# Fitting a minibinder to a strand and its neighboring helices

The surface this binder covers is a beta strand with backbone groups available for pairing, flanked by helices bearing a mix of nonpolar and polar side chains. It belongs to a PD-(D/E)XK endonuclease-like domain-containing protein from a marine sediment metagenome.

Target sequence: MDSVIKTYFDTFRVKGKMPPEIKGKVAGRLFSDIATLEKWRNWRKSDLCYEDRESKAILVGALDDCLIEDDFYIPLDYKTRGYELKEDPARYYQNQLDCYCLMLEHSGFKTKGLAYLLYYWPEQVQQNGIVRFHVEPIKIETNIESAKKTIKNAAKLLSLTMPKSDPNCEYCNLVAKRKGERE

Starting minibinder, 69 residues: MTEQVLTPYLLDEDGRPSPDPATPEELAASPDDRVVLRIDGPDALIAYRDRRADRIVIRIPLNDVPVPR

Predicted starting complex, target first:
Amino acid sequence: MDSVIKTYFDTFRVKGKMPPEIKGKVAGRLFSDIATLEKWRNWRKSDLCYEDRESKAILVGALDDCLIEDDFYIPLDYKTRGYELKEDPARYYQNQLDCYCLMLEHSGFKTKGLAYLLYYWPEQVQQNGIVRFHVEPIKIETNIESAKKTIKNAAKLLSLTMPKSDPNCEYCNLVAKRKGERE
Amino acid sequence: MTEQVLTPYLLDEDGRPSPDPATPEELAASPDDRVVLRIDGPDALIAYRDRRADRIVIRIPLNDVPVPR
């Protein structure tokens, strides 16, 4: 589903236009650098990250799309679900969107504490496998400092439980050989 | 912003979180496993220990993480 939405939005992006589903409903316009966007969309190739060297943690992720307003980058994240969301979307996605803004800032792209979910859910099944989707942009105010705290707490939790080297563990023995003999 | 509580869950081979939170002993015994860090209800991050790079990797999930029963 997401790849179909990306292709659809890219037909507007290359023309410098806004898809009707979001025109007049979001800040800014579609980010036009499709080469950069394609890197961001592939989590293995994306260079979006946030590194906290003190806690030895790195946050990584793929970004579906982005809006730009006056040189400010605004994440646009697609969500496709089988149902209308009855609860506040922030209960599901707040921390993910905070993290996108954090990675953009850390990578040198200014943000303005704002992101959008583009939420798709099926309204009606029609003949020949056609499904009409409801689509709605949902504005979320983001907090980069909250994301930083979450990353540091996550790193602390996992680092306190990281085992010491075990002489009987094949992985641990391999790592010890490389550290003790080189560099 | 208030400090958030992170609840760790080990993922099974199918990518499903265990029904109960992982204990510190379980986390230590599973050094290469991916961990779901549930933040407040359904919001979550994925994390794991990259022992080769000597770092913790935290990842935004590609899909919603199932809620344990």
């Amino acid at each position: 589903m997401d790849s179909v939405i990306k292709t659809y939005f890219d037909t507007f992006r290359v023309k410098g236009k806004m898809p009707p589903e979001i025109k007049g409903k979001v800040a800014g316009r579609l980010f036009s650098d499709i080469a950069t966007l394609e890197k961001w969309r592939n989590w293995r190739k994306s260079d979006l990250c946030y590194e906290d060297r003190e806690s030895k943690a790195i946050l990584v992720g793929a970004l579906d799309d982005c809006l730009i307003e006056d040189d400010f980058y605004i994440p646009l994240d697609y969500k496709t679900r089988g149902y209308e969301l009855k609860e506040d979307p922030a209960r599901y996605y707040q921390n993910q969107l905070d993290c996108y803004c954090l990675m953009l800032e850390h990578s040198g792209f200014k943000t303005k504490g704002l992101a959008y979910l583009l939420y798709y859910w099926p309204e009606q099944v029609q003949q020949n496998g056609i499904v009409r989707f409801h689509v709605e942009p949902i504005k979320i105010e983001t907090n980069i400092e909250s994301a930083k705290k979450t990353i540091k707490n996550a790193a602390k939790l996992l680092s306190l439980t990281m085992p010491k080297s075990d002489p009987n563990c094949e992985y641990c023995n391999l790592v010890a050989k490389r550290k003790g003999e080189r560099e | 912003m208030t400090e958030q509580v992170l609840t760790p869950y080990l993922l099974d081979e199918d990518g499903r979180p265990s029904p109960d939170p992982a204990t510190p002993e379980e986390l230590a015994a599973s050094p290469d496993d991916r961990v779901v860090l549930r933040i407040d209800g359904p919001d979550a991050l994925i994390a794991y220990r990259d022992r080769r790079a000597d770092r913790i990797v935290i990842r935004i999930p590609l899909n919603d993480v199932p809620v344990p029963r």

All structures and outcomes here are computed predictions, untested at the bench.

At the start, the binder's fourth strand pairs with target K56, I58 and V60, while its other strands lie against the helices. Each mutant is built on, and compared with, the best design so far, called the working design. Changes always refer to binder residues.

## R59->I + L62->E

With R59->I + L62->E, the predicted strength of binding grows. On the fourth strand, R59 rests against target W43 and V60, whereas isoleucine only grazes V60. In the following loop, L62 has no lasting partner, and glutamate brushes target W43, A62 and K79.

Elsewhere, binder R49 gains contact with target L158, and binder I60 with target M103. The benefit may therefore be indirect, and neither change can take sole credit. Both enter the working design.

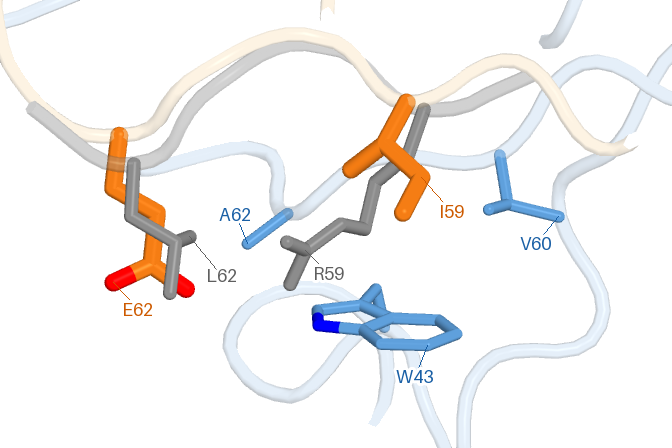
R59->I + L62->E, with old side chains in gray, new ones in orange, and target W43, V60 and A62 in blue. Only one of the repeated predictions is pictured each time, with dashes for its possible hydrogen bonds; the text goes by what most predictions agree on, which may be fewer bonds.

## P42->G + D43->A

For P42->G + D43->A, modelled binding to the target is higher. On the third strand, D43 hydrogen-bonds to target N95. Alanine gives up the carboxylate but forms a backbone hydrogen bond with target Y92 and nestles against Y92, Y93 and Q96. Glycine keeps only a trace of proline's contact with target Y92.

Together, the smaller residues plausibly let the backbone settle closer to the helix. Both are carried forward.

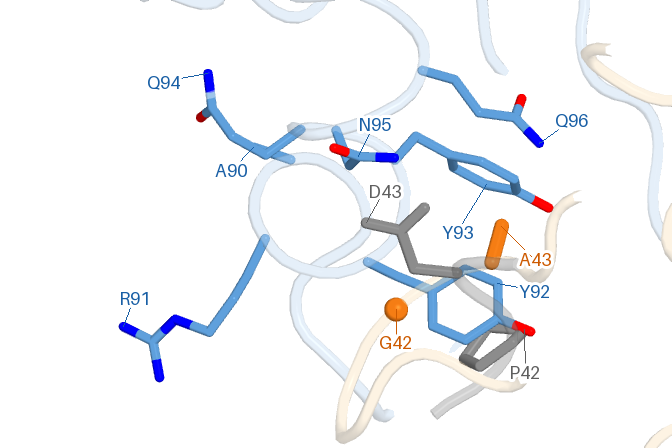
P42->G + D43->A beside target Y92, Y93, N95 and Q96.

## R49->S + D50->E

The computed verdict on R49->S + D50->E is detrimental. The long R49 side chain reaches from the third strand to target L158 and M162, while serine scarcely reaches M162. Position 50 has no stable contact either way.

The binder also shifts, and target K56 loses its salt bridge to binder D54 and its backbone bond to binder I56. These losses may outweigh new contacts made by binder Q4. The pair is dropped.

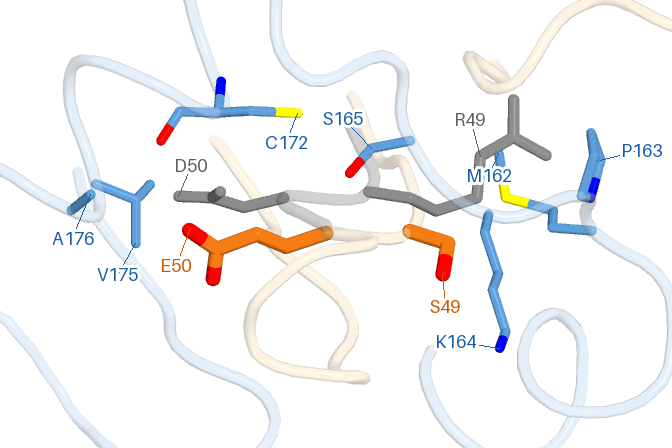
R49->S + D50->E with target M162, P163 and K164.

## E3->Q + A28->M

E3->Q + A28->M is probably neutral for predicted binding. Methionine, on the binder's helix, makes fuller contact with target T161 than alanine does. Near the N-terminus, E3 skims target K149 and N153, and glutamine skims only N153. The extra packing brings no evident benefit, so the working design stays.

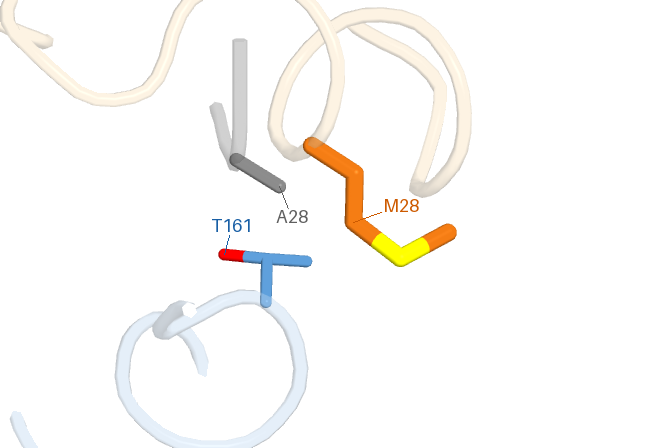
A28->M next to target T161.

## V57->E + E62->R

With V57->E + E62->R, the expected strength of binding persists. Glutamate retains valine's fourth-strand contact with target I58 and adds V60. Arginine trades faint contacts with target W43 and A62 for a spot near the like-charged target K6. The effects could cancel or both be small, and neither change is kept.

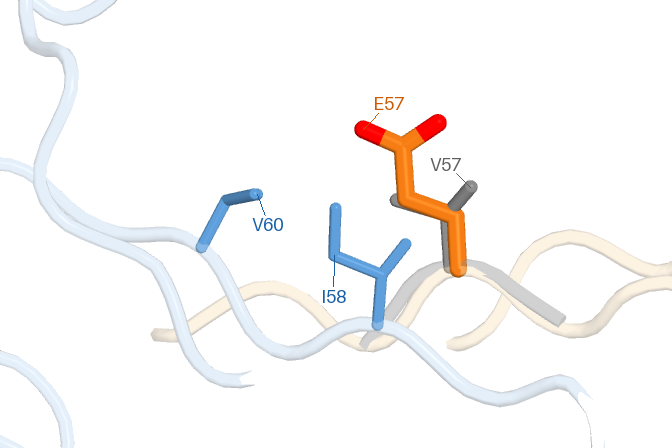
V57->E alongside target I58 and V60.

## L45->V + R49->D

For L45->V + R49->D, predicted binding is steady. Both shorten third-strand side chains. Valine loses leucine's light touch on target N95 and T150, and aspartate leaves target M162 and only grazes L158.

The binder shifts, with new hydrogen bonds from its Q4 to target N153 and its A28 to target T161, which may compensate. The working design is unchanged.

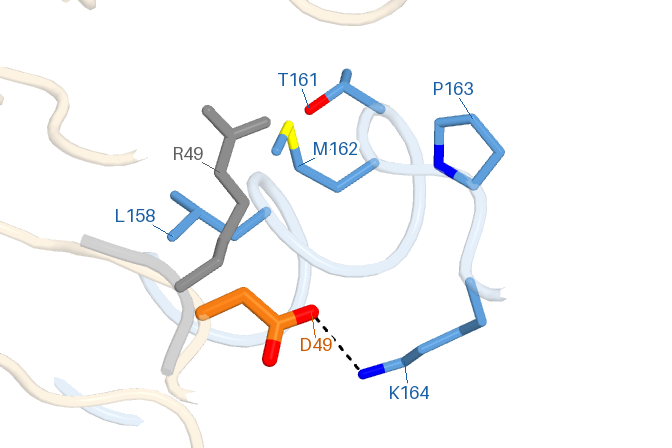
R49->D with target L158, T161 and M162.

## E3->D + A28->N

E3->D + A28->N is computed to be inconsequential. The shorter aspartate loses marginal contacts with target K149 and N153. Asparagine leans on target T161, as methionine did, suggesting that more bulk at position 28 buys little. Neither change is retained.

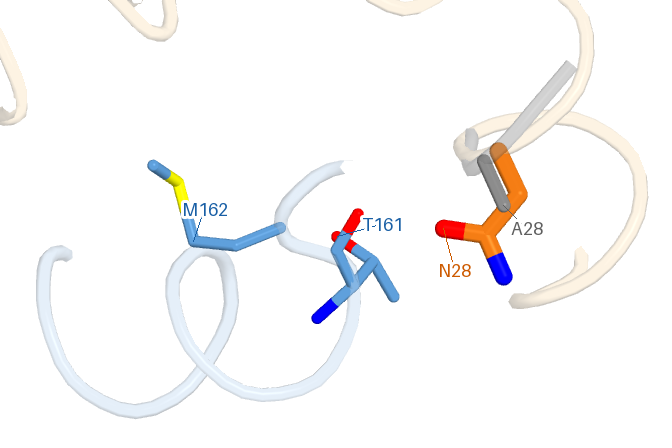
A28->N near target T161 and M162.

## L6->I + S30->R

By prediction, L6->I + S30->R probably makes a better binder. On the first strand, isoleucine preserves leucine's contacts with target N153 and A154 and adds L157. Nearby, binder T2 and Q4 gain hydrogen bonds to target K149 and N153, respectively, although binder I58 loses target A154.

Loop position 30 makes no lasting contact before or after. A better fit of branched isoleucine against the helix is thus plausible, but it is not tested alone. Both changes join the working design.

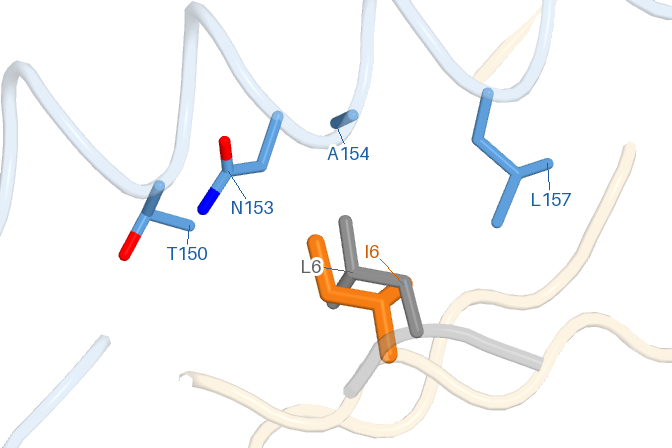
L6->I with target T150, N153, A154 and L157.

## R52->M + E62->R

With R52->M + E62->R, modelled binding strength holds. Both sit in loops. Methionine brushes target K179, where R52 has no regular partner. Arginine at 62 now lies against target W43, which glutamate only skims. Arginine often suits aromatic rings, but the pair shows no net gain and is set aside.

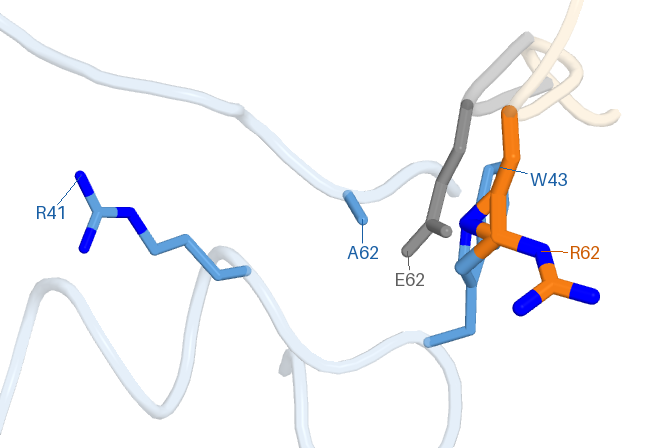
E62->R beside target R41, W43 and A62.

## L27->I + R49->S

For L27->I + R49->S, computed binding stays level. Isoleucine maintains the helix's contact with target T161. Serine touches target M162 but gives up arginine's contact with L158 and hydrogen bond to T161.

Binder P24 and A47 pick up target T161 and L158, perhaps filling in. The earlier setback involving R49->S may therefore reflect its partner change or the surrounding sequence. The working design stands.

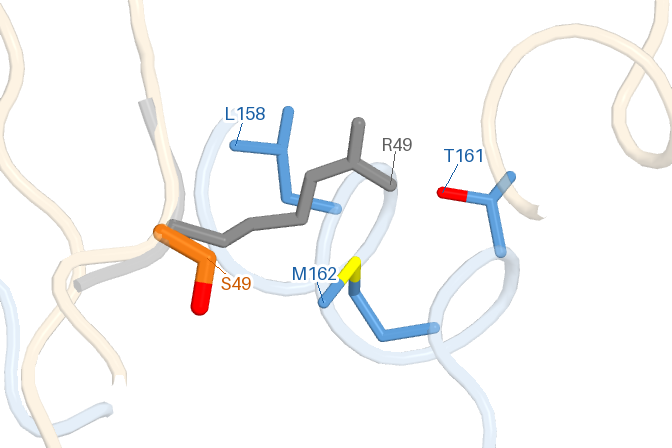
R49->S with target L158, T161 and M162.

## P24->K + I59->E

The predicted effect of P24->K + I59->E is negligible. Helix position 24 only grazes target T161 with either residue. Glutamate at 59 keeps target V60 and adds W43, while packing elsewhere is both gained and lost. Reaching W43 again brings no clear advantage, and the pair is left behind.

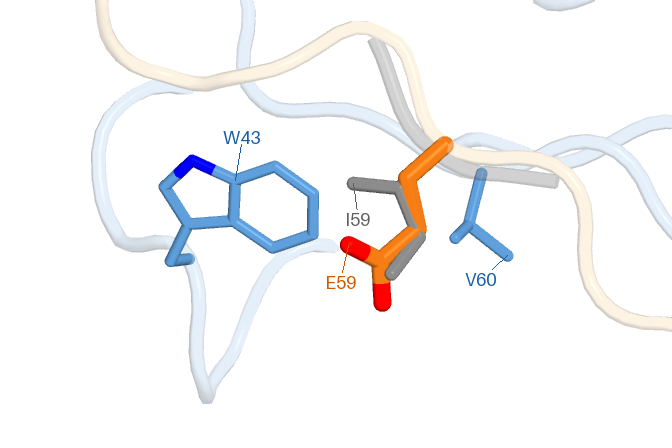
I59->E next to target W43 and V60.

## P24->N + R49->H

P24->N + R49->H is modelled as a probably neutral change. Asparagine loses proline's slight contact with target T161. Histidine reproduces arginine's packing against target L158 and M162 and its hydrogen bond to T161, adding another to the L158 backbone. It looks like an adequate substitute, but the working design remains as it is.

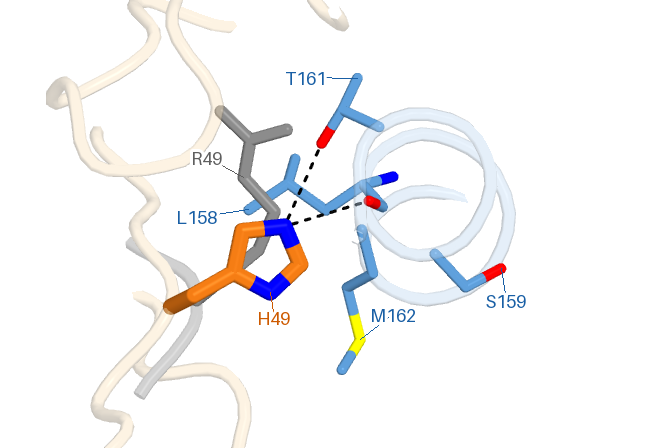
R49->H among target L158, S159, T161 and M162.

## I60->F + E62->V

With I60->F + E62->V, the predicted strength of binding shrinks. Just past the fourth strand, I60 fits among target L59, Q96, C99 and Y100. Phenylalanine keeps the backbone bond to target V60 but leaves L59 and Y100 for N95. Binder A43 also loses its hold on target N95 and Q96.

Valine at 62 makes firmer contact with target A62. The ring may be too bulky for this pocket, though the pairing prevents firm blame. Both changes are discarded.

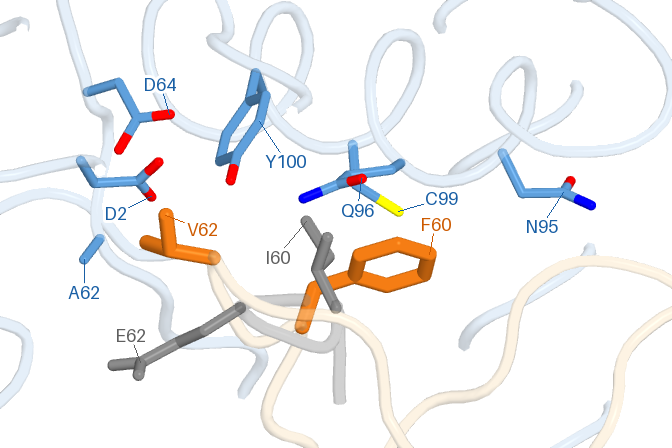
I60->F + E62->V with target A62, N95, Q96, C99 and Y100.

## L45->F + E62->A

For L45->F + E62->A, expected binding is about the same. Phenylalanine presses against target N95, Q96 and C99, where leucine makes only light contacts, but binder I39 and A43 lose interactions with N95. That looks like an even trade. Alanine at 62 merely brushes target D2. Neither change is adopted.

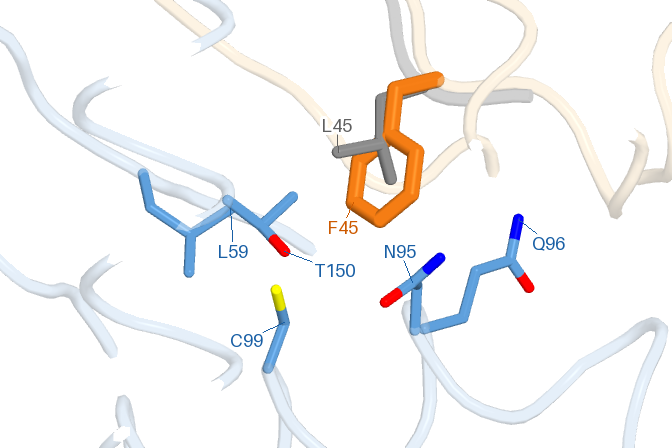
L45->F near target N95, Q96 and C99.

## R55->I + I58->D

The computed verdict on R55->I + I58->D is strongly detrimental. Binder I58 forms backbone bonds with target I58 and V60 and tucks its side chain against target L59 and I151. Aspartate loses these interactions and simply rests against V60.

Position 55 moves from target K56 and I58 to pack against A57, A155 and L158, previously the partners of binder I56, and the salt bridge to target K56 breaks. The strand seems to slip out of register, possibly to avoid burying a charge. The pair is rejected.

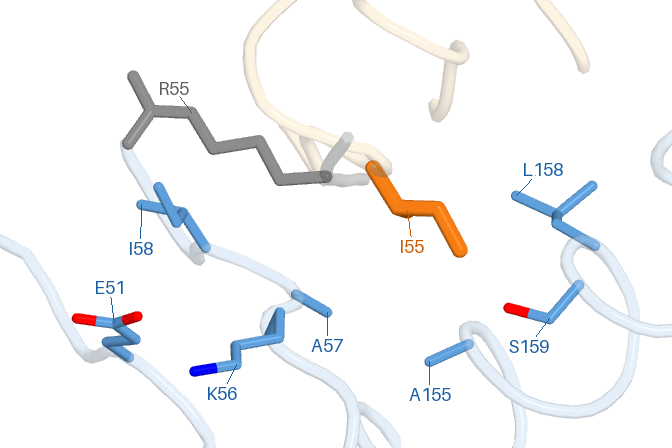
R55->I with target K56, A57, I58, A155 and L158.

## The final design

The best design combines L6->I + S30->R + P42->G + D43->A + R59->I + L62->E and is predicted to bind far better than the start.

Final sequence: MTEQVITPYLLDEDGRPSPDPATPEELAARPDDRVVLRIDGGAALIAYRDRRADRIVIIIPENDVPVPR

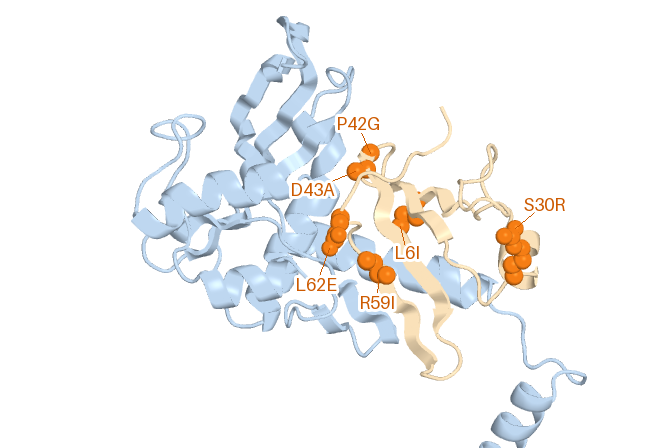
The final complex, with the target in pale blue, the binder in pale orange and side chains that differ from the start as orange spheres.

## What this target wants

The predictions favor a binder strand paired with target K56, I58 and V60, with aliphatic side chains at binder positions 56, 58 and 60 reaching toward the helices. Binder D54 and D64 flank this stretch with salt bridges to target K56 and R81. Also favored, within paired changes, are small residues at binder 42 and 43 beside target Y92, and isoleucine at binder 6 against target L157.

Binder position 49 accommodates arginine or histidine, which both pack and hydrogen-bond, while shorter residues give context-dependent results. Binder positions 3, 24, 28 and 62 appear permissive. The predictions argue against an aromatic ring at binder 60 and, above all, a charge at binder 58, although neither is tested alone.